# Mutating a minibinder against a Panagrolaimus pectinesterase inhibitor domain-containing protein

Target sequence: MKLLISALFLSIFVAGIDGKTWDSSNFPNPTKRGECIVEKHAYLCDPDMLISPSGRDKVVKALNDLERNSRNQSASSFCDKQGVTAAVAAGKEFKGTQKELDGIASDLYKKWRLDNECEKSFVLLRSGTSSDAKYAVEAGKGVPMTKQEIQKLFKKKSPSLLESILKVVEAVEKKAQEPKGAKKGILSKIFG

Starting minibinder: MATAEELLRRLRAILSDDGRDALLMMEDLILYYKEKKKAGGGRLSPEEIEFFRIKAYRNGDLFYRYSSSAEKSALFEQIVDDFDAELDQ

Here is the predicted structure of the unmutated complex.
Amino acid sequence: MKLLISALFLSIFVAGIDGKTWDSSNFPNPTKRGECIVEKHAYLCDPDMLISPSGRDKVVKALNDLERNSRNQSASSFCDKQGVTAAVAAGKEFKGTQKELDGIASDLYKKWRLDNECEKSFVLLRSGTSSDAKYAVEAGKGVPMTKQEIQKLFKKKSPSLLESILKVVEAVEKKAQEPKGAKKGILSKIFG
Amino acid sequence: MATAEELLRRLRAILSDDGRDALLMMEDLILYYKEKKKAGGGRLSPEEIEFFRIKAYRNGDLFYRYSSSAEKSALFEQIVDDFDAELDQ
């Protein structure tokens, strides 16, 4: 009797497991100390532990390196000098369809205000734990890749969420290191 | 009291390469403040101070974790305290 009940409860719990469902109102805010599970990883919120502890350290390092390596030290204005600030939100389940997920990414971007002054920030949002994962991106105007370009790259198949994040960060960093388009005007068109 | 710029200059004088990210953040503060003053702006807004306070805490946490010098960490925290003092005005 007890063994049969325990086996039935295990089957029921496995089949009916409900994780916390995230939206922009209940997802932790990395700009507030202690809200994200991994202390001192302020730009990574992974409350469902989708990334291993060592993987989280790599993400945080990559996000910090992005800001540093995308800076233009020779620039004279604050905004031209600033590097790109990125944040990662990951959860087992976010509320709604892809359209609602895009809205959540936009809401988190607005709520987190990672770079209100220069708009050189973006948010990566991944919902899910497997091949049926959903991806969303919001990006400021100062980021050298559009949110559409970032989202296309972010949702390409990768062996892990960690690698999905690292390839996006690398691409944005590389784009930021290209010469600014000062010669895309008339001279660029003429000389071709 | 020393200005944020004077504190940053003293921090540069004692930093090695291990404090570079924290130093870059403080240089950003000074550059932003100079631009605001040059454009005729007044004091930093509460939102501007909060933005730089968060950035300074984050870099201070990184600096503190990887730094061997309590003096560098104390100067960084003093700059953060100066921001907090301006916010309380």

The 89-residue binder initially met the target with two helices. Helix 2 faced target R68, R71, F78 and E117, while helix 3 lay against target R33, Y43, N64 and D115. All structures and binding effects described here were computed rather than measured. Each candidate was made from, and compared with, the baseline, meaning the best design so far.

## L62A

Binder L62, in helix 3, rested against target N64. With alanine there, predicted affinity fell below the baseline. No reliable pose emerged, but the shorter side chain probably gave up useful packing.

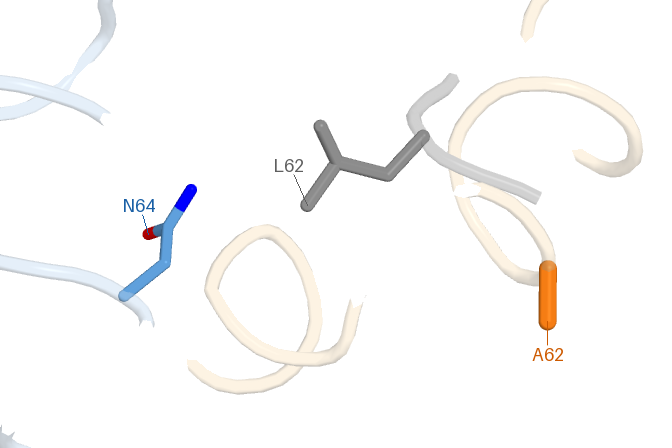
L62A is overlaid on the earlier pose, with the old side chain gray, the new one orange and target N64 blue. Throughout, dashed lines are the polar contacts of just the one model drawn; only those that persist from model to model count as bonds in the text.

## D28A/F52E/Y57A/R65A

Binder D28 formed a salt bridge with target R71 and contacted F78 and Q82. Binder Y57 met target R33, binder R65 grazed target K40, and binder F52 had no steady partner. This candidate was predicted to be a far worse binder. Its placement was uncertain, and losing the salt bridge was only one possible cause.

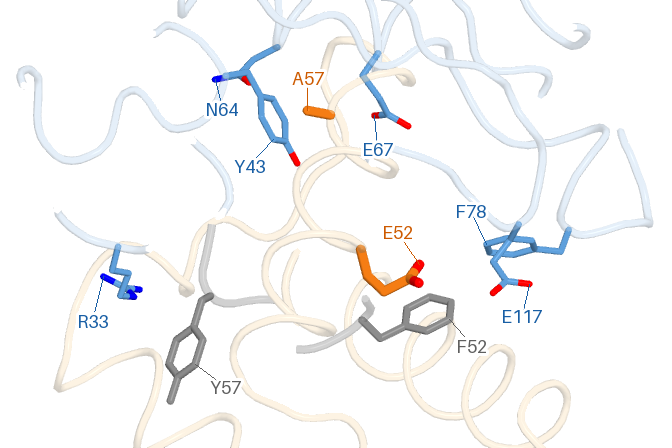
Y57A and F52E are overlaid on the earlier pose, with target R33, Y43, F78 and E117.

## R58D/L62R

Binder R58 lay against target Y43 and hydrogen-bonded to target N64, which binder L62 also touched. With R58D/L62R in place, modelled engagement was far worse. No dependable pose was available to separate the two charge changes.

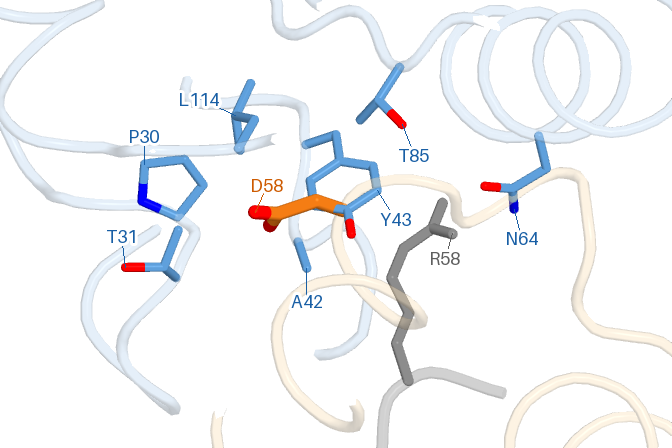
R58D is overlaid on the earlier pose near target A42, Y43 and N64.

## R58F

Phenylalanine replaced the binder arginine that contacted target Y43 and N64. Predicted affinity improved greatly, and this candidate became the baseline. F58 packed against target Y43 and E67, while binder L62 gained contact with target R68. In this background, the flat ring probably supplied packing that outweighed the lost hydrogen bond.

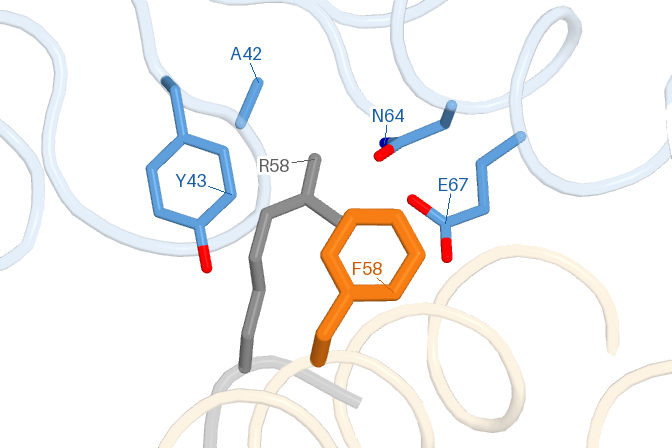
R58F is shown with target A42, Y43, N64 and E67.

## M25R/D28S/L29S/Y32K

In binder helix 2, M25 touched target E67 and R71, and D28 paired with target R71 and K81. Binder D28, L29 and Y32 all leaned on target F78, with Y32 also hydrogen-bonding to target E117. The prediction was a far worse binder. It could not be placed reliably, plausibly because smaller or charged side chains dismantled the packing around F78.

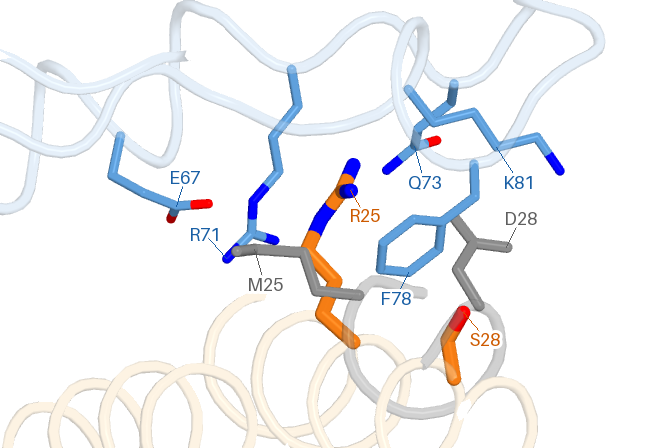
M25R and D28S are shown with target E67, R71, F78 and K81.

## L24Y/M25Y/F58S/R65Y

Binder L24 touched target Q73, M25 met target E67 and R71, F58 covered target Y43 and E67, and R65 met target N64. With these mutations, the target was engaged far worse in the model. No trustworthy pose resulted, although removing the ring at position 58 may have contributed.

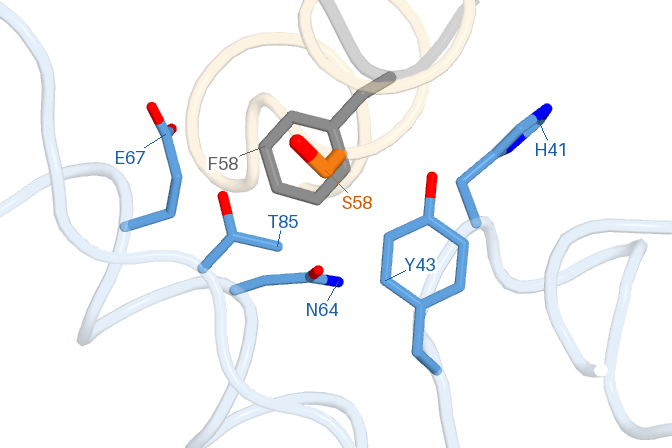
F58S is shown with target H41, Y43, N64 and E67.

## L24E

Binder L24, lying against target Q73, became glutamate. Predicted affinity diminished. E24 still touched Q73, but binder D28 lost its salt bridge to target R71. An extra negative charge one helical turn from D28 may have made that pairing less secure.

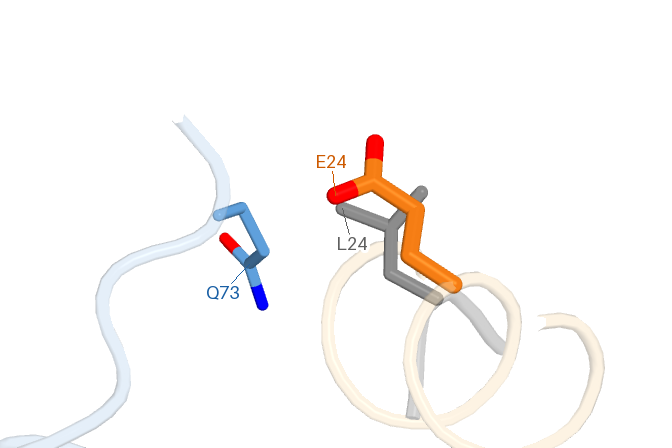
L24E is shown beside target Q73.

## F58R/G60E/Y64R/R65Y

In binder helix 3, F58 contacted target Y43 and E67, and R65 touched target N64. Binder G60 and Y64 had no steady partners. This candidate was predicted to bind far better and became the baseline.

The restored R58 packed against target Y43, formed a salt bridge with E67, and hydrogen-bonded to N64 and the H41 backbone. Binder Y65 spread across target H41, V60 and N64. Binder E60 paired with target R33, while binder R64 touched target H41 but sat near the similarly charged R33. Richer polar bonding and broad tyrosine packing probably helped, though no single mutation could be credited.

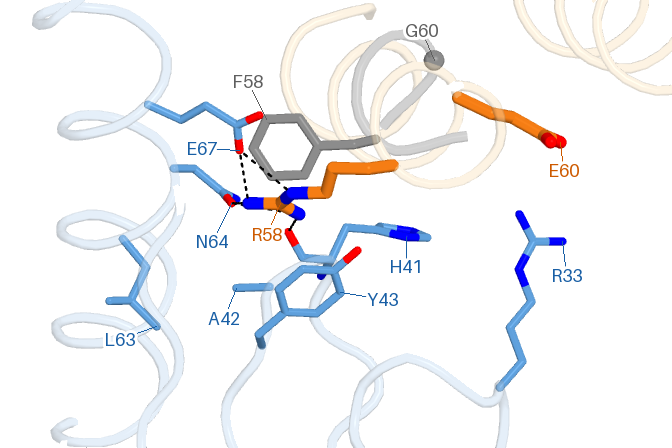
F58R and G60E are shown with target R33, H41, Y43, N64 and E67.

## L24E/K55R/R64S/S69D

Binder L24 touched target Q73, K55 hydrogen-bonded to target T85 and lay against D115, and R64 met target H41. Binder S69, in a loop, had no steady contact. With all four mutated, modelled engagement was far worse.

Binder R55 gained salt bridges to target E67 and D115, and E24 hydrogen-bonded to target Q73, but S64 and D69 had no lasting partners. L24E, already unfavorable alone, and the lost H41 packing may have outweighed the new bonds.

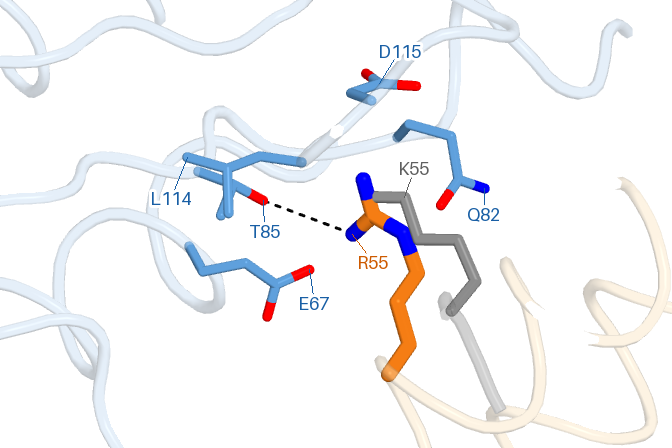
K55R is shown with target E67, T85 and D115.

## E60Q/L62Y

Binder E60 paired with target R33, and binder L62 rested on target N64 and E67. Predicted affinity was about the same after mutation, so the baseline stayed. Q60 only brushed target R33, while Y62 packed against and hydrogen-bonded to target R68. Either the changes offset each other or neither mattered much.

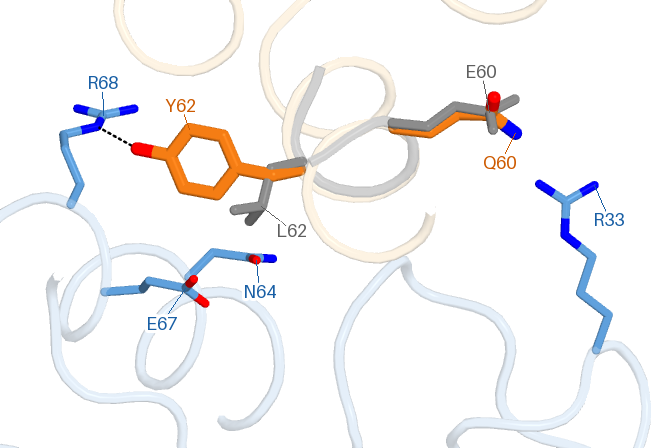
L62Y and E60Q are shown with target R33, N64, E67 and R68.

## L15E/M25Q

Binder L15 lay in a loop without steady target contact, while M25 touched target E67 and R71. The pair gave a better predicted binder and was carried forward. E15 also lacked a partner, and Q25 kept only target R71. Binder D21 lost its salt bridge to target R68, but binder R64 was no longer close to target R33. Reduced repulsion may have helped, though the contacts did not clearly explain the gain.

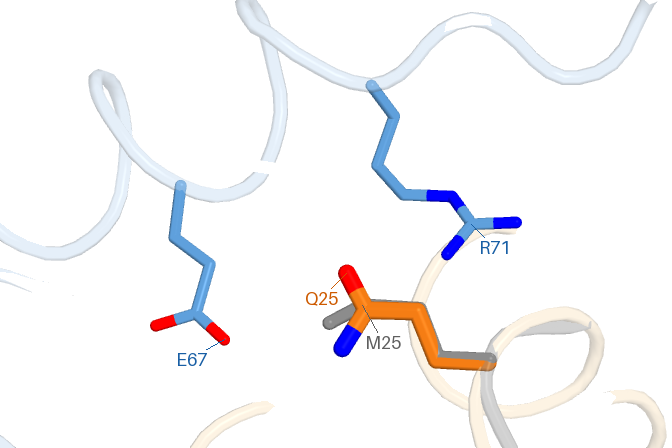
M25Q is shown with target E67 and R71.

## D21G/L29I/L62K/R64Y

Binder D21, L29 and R64 touched target R68, F78 and H41, respectively, and binder L62 met target N64 and E67. With these replaced, computed engagement was far worse.

The binder's G21 backbone hydrogen-bonded to target R71, I29 retained target F78, K62 paired with target E67, and Y64 had no steady partner. Lost packing, including binder D28 on target F78 and binder I54 on target R113, possibly cost more than the new bonds returned.

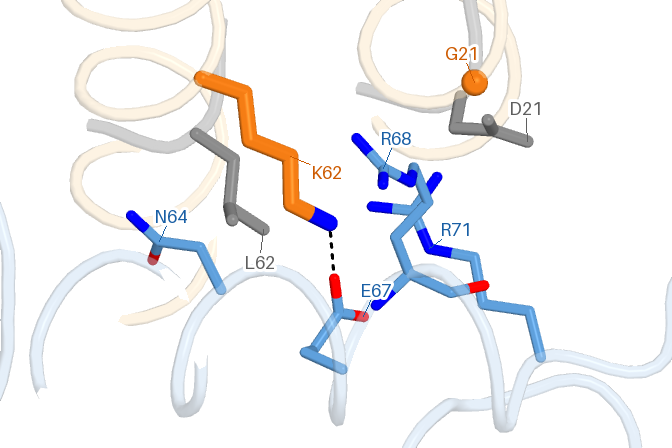
L62K and D21G are shown with target N64, E67, R68 and R71.

## L24W/Y66F

Binder L24 touched target Q73. Binder Y66 lay against target N64 and R68 and hydrogen-bonded to the N64 and D65 backbones and the D65 side chain. Predicted affinity dropped sharply on mutation. The pose shifted, and neither new residue held a steady contact. Removing the tyrosine hydroxyl may have released an anchor, or the bulky tryptophan may have displaced the binder.

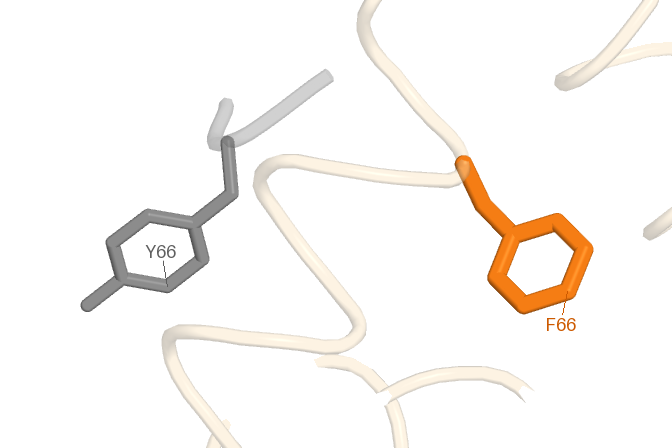
Y66F is shown with the old binder overlaid on the new pose and no target residue near enough to draw.

## Q25E/D28E/R58Y/Y65R

Binder Q25 touched target R71, and D28 bridged target R71 and K81 while contacting Q73 and F78. Binder R58 bonded to target H41, N64 and E67, and Y65 covered target H41, V60, K61 and N64. The mutated candidate was expected to bind far worse.

Binder E25 paired with target R71 but approached the negative E67, and E28 kept only target K81. Binder Y58 packed against target Y43 and E67 without arginine's polar bonds, and R65 merely skimmed the surface. Losses on both helices probably added up.

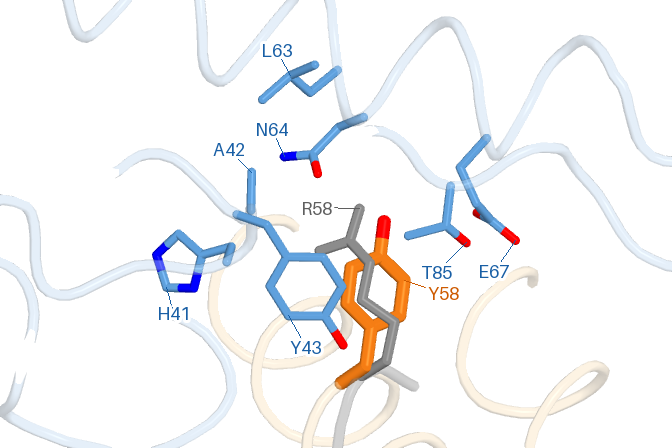
R58Y is shown with target H41, Y43, N64 and E67.

## K36R

Binder K36, in helix 2, formed a salt bridge with target E117. With arginine in place, predicted engagement was far worse. The bridge survived, and binder K55 traded its hydrogen bond to target T85 for a salt bridge to target D115. Binder L62 and R64 lost target E67 and H41, respectively. The larger side chain may have disturbed distant packing, but the size of the drop remained unexplained.

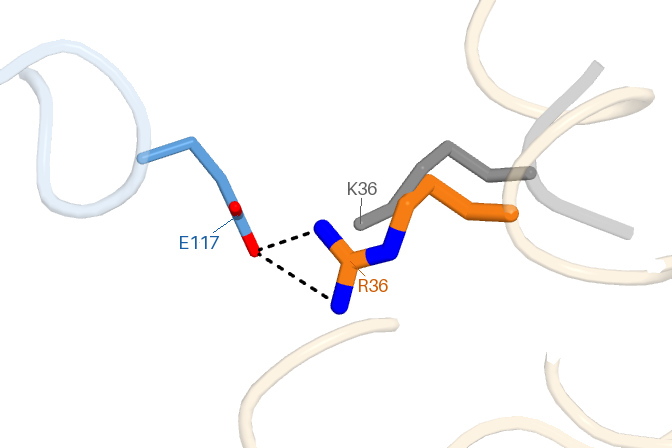
K36R is shown beside target E117.

## The final design and what the target wants

The best design carried L15E/M25Q/G60E/Y64R/R65Y and was predicted to bind far better than the start, with a confidently modelled interface.

Final sequence: MATAEELLRRLRAIESDDGRDALLQMEDLILYYKEKKKAGGGRLSPEEIEFFRIKAYRNEDLFRYYSSSAEKSALFEQIVDDFDAELDQ

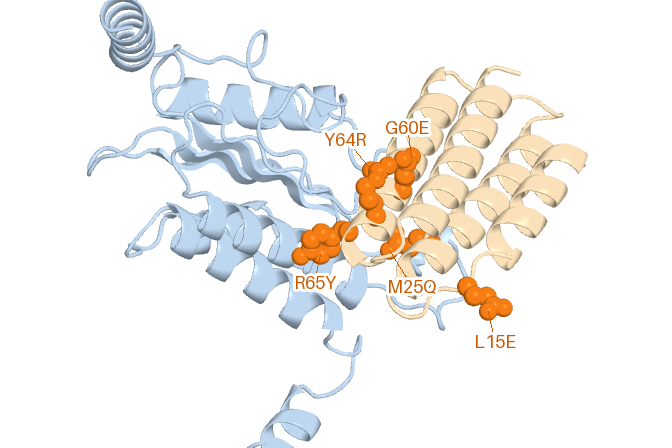
The final complex is shown with the target pale blue, the binder pale orange and side chains differing from the start as orange spheres.

On binder helix 2, the predictions favor a short acidic D28 between target R71 and K81, nonpolar and aromatic packing from L29 and Y32 on target F78, leucine at 24 and lysine at 36. On helix 3, they favor a large residue at 58 against target Y43: phenylalanine in the starting background, or arginine when it also reaches target E67. Leucine at 62, or possibly tyrosine, and tyrosines at 65 and 66 cover the target helix around N64.

The predictions argue against glutamate at binder position 24, arginine at 36 and alanine at 62. Less directly, grouped mutations warn against small residues at 58, stripping the packing around target F78, or removing the hydroxyl of binder Y66. New salt bridges did not rescue candidates that lost existing packing.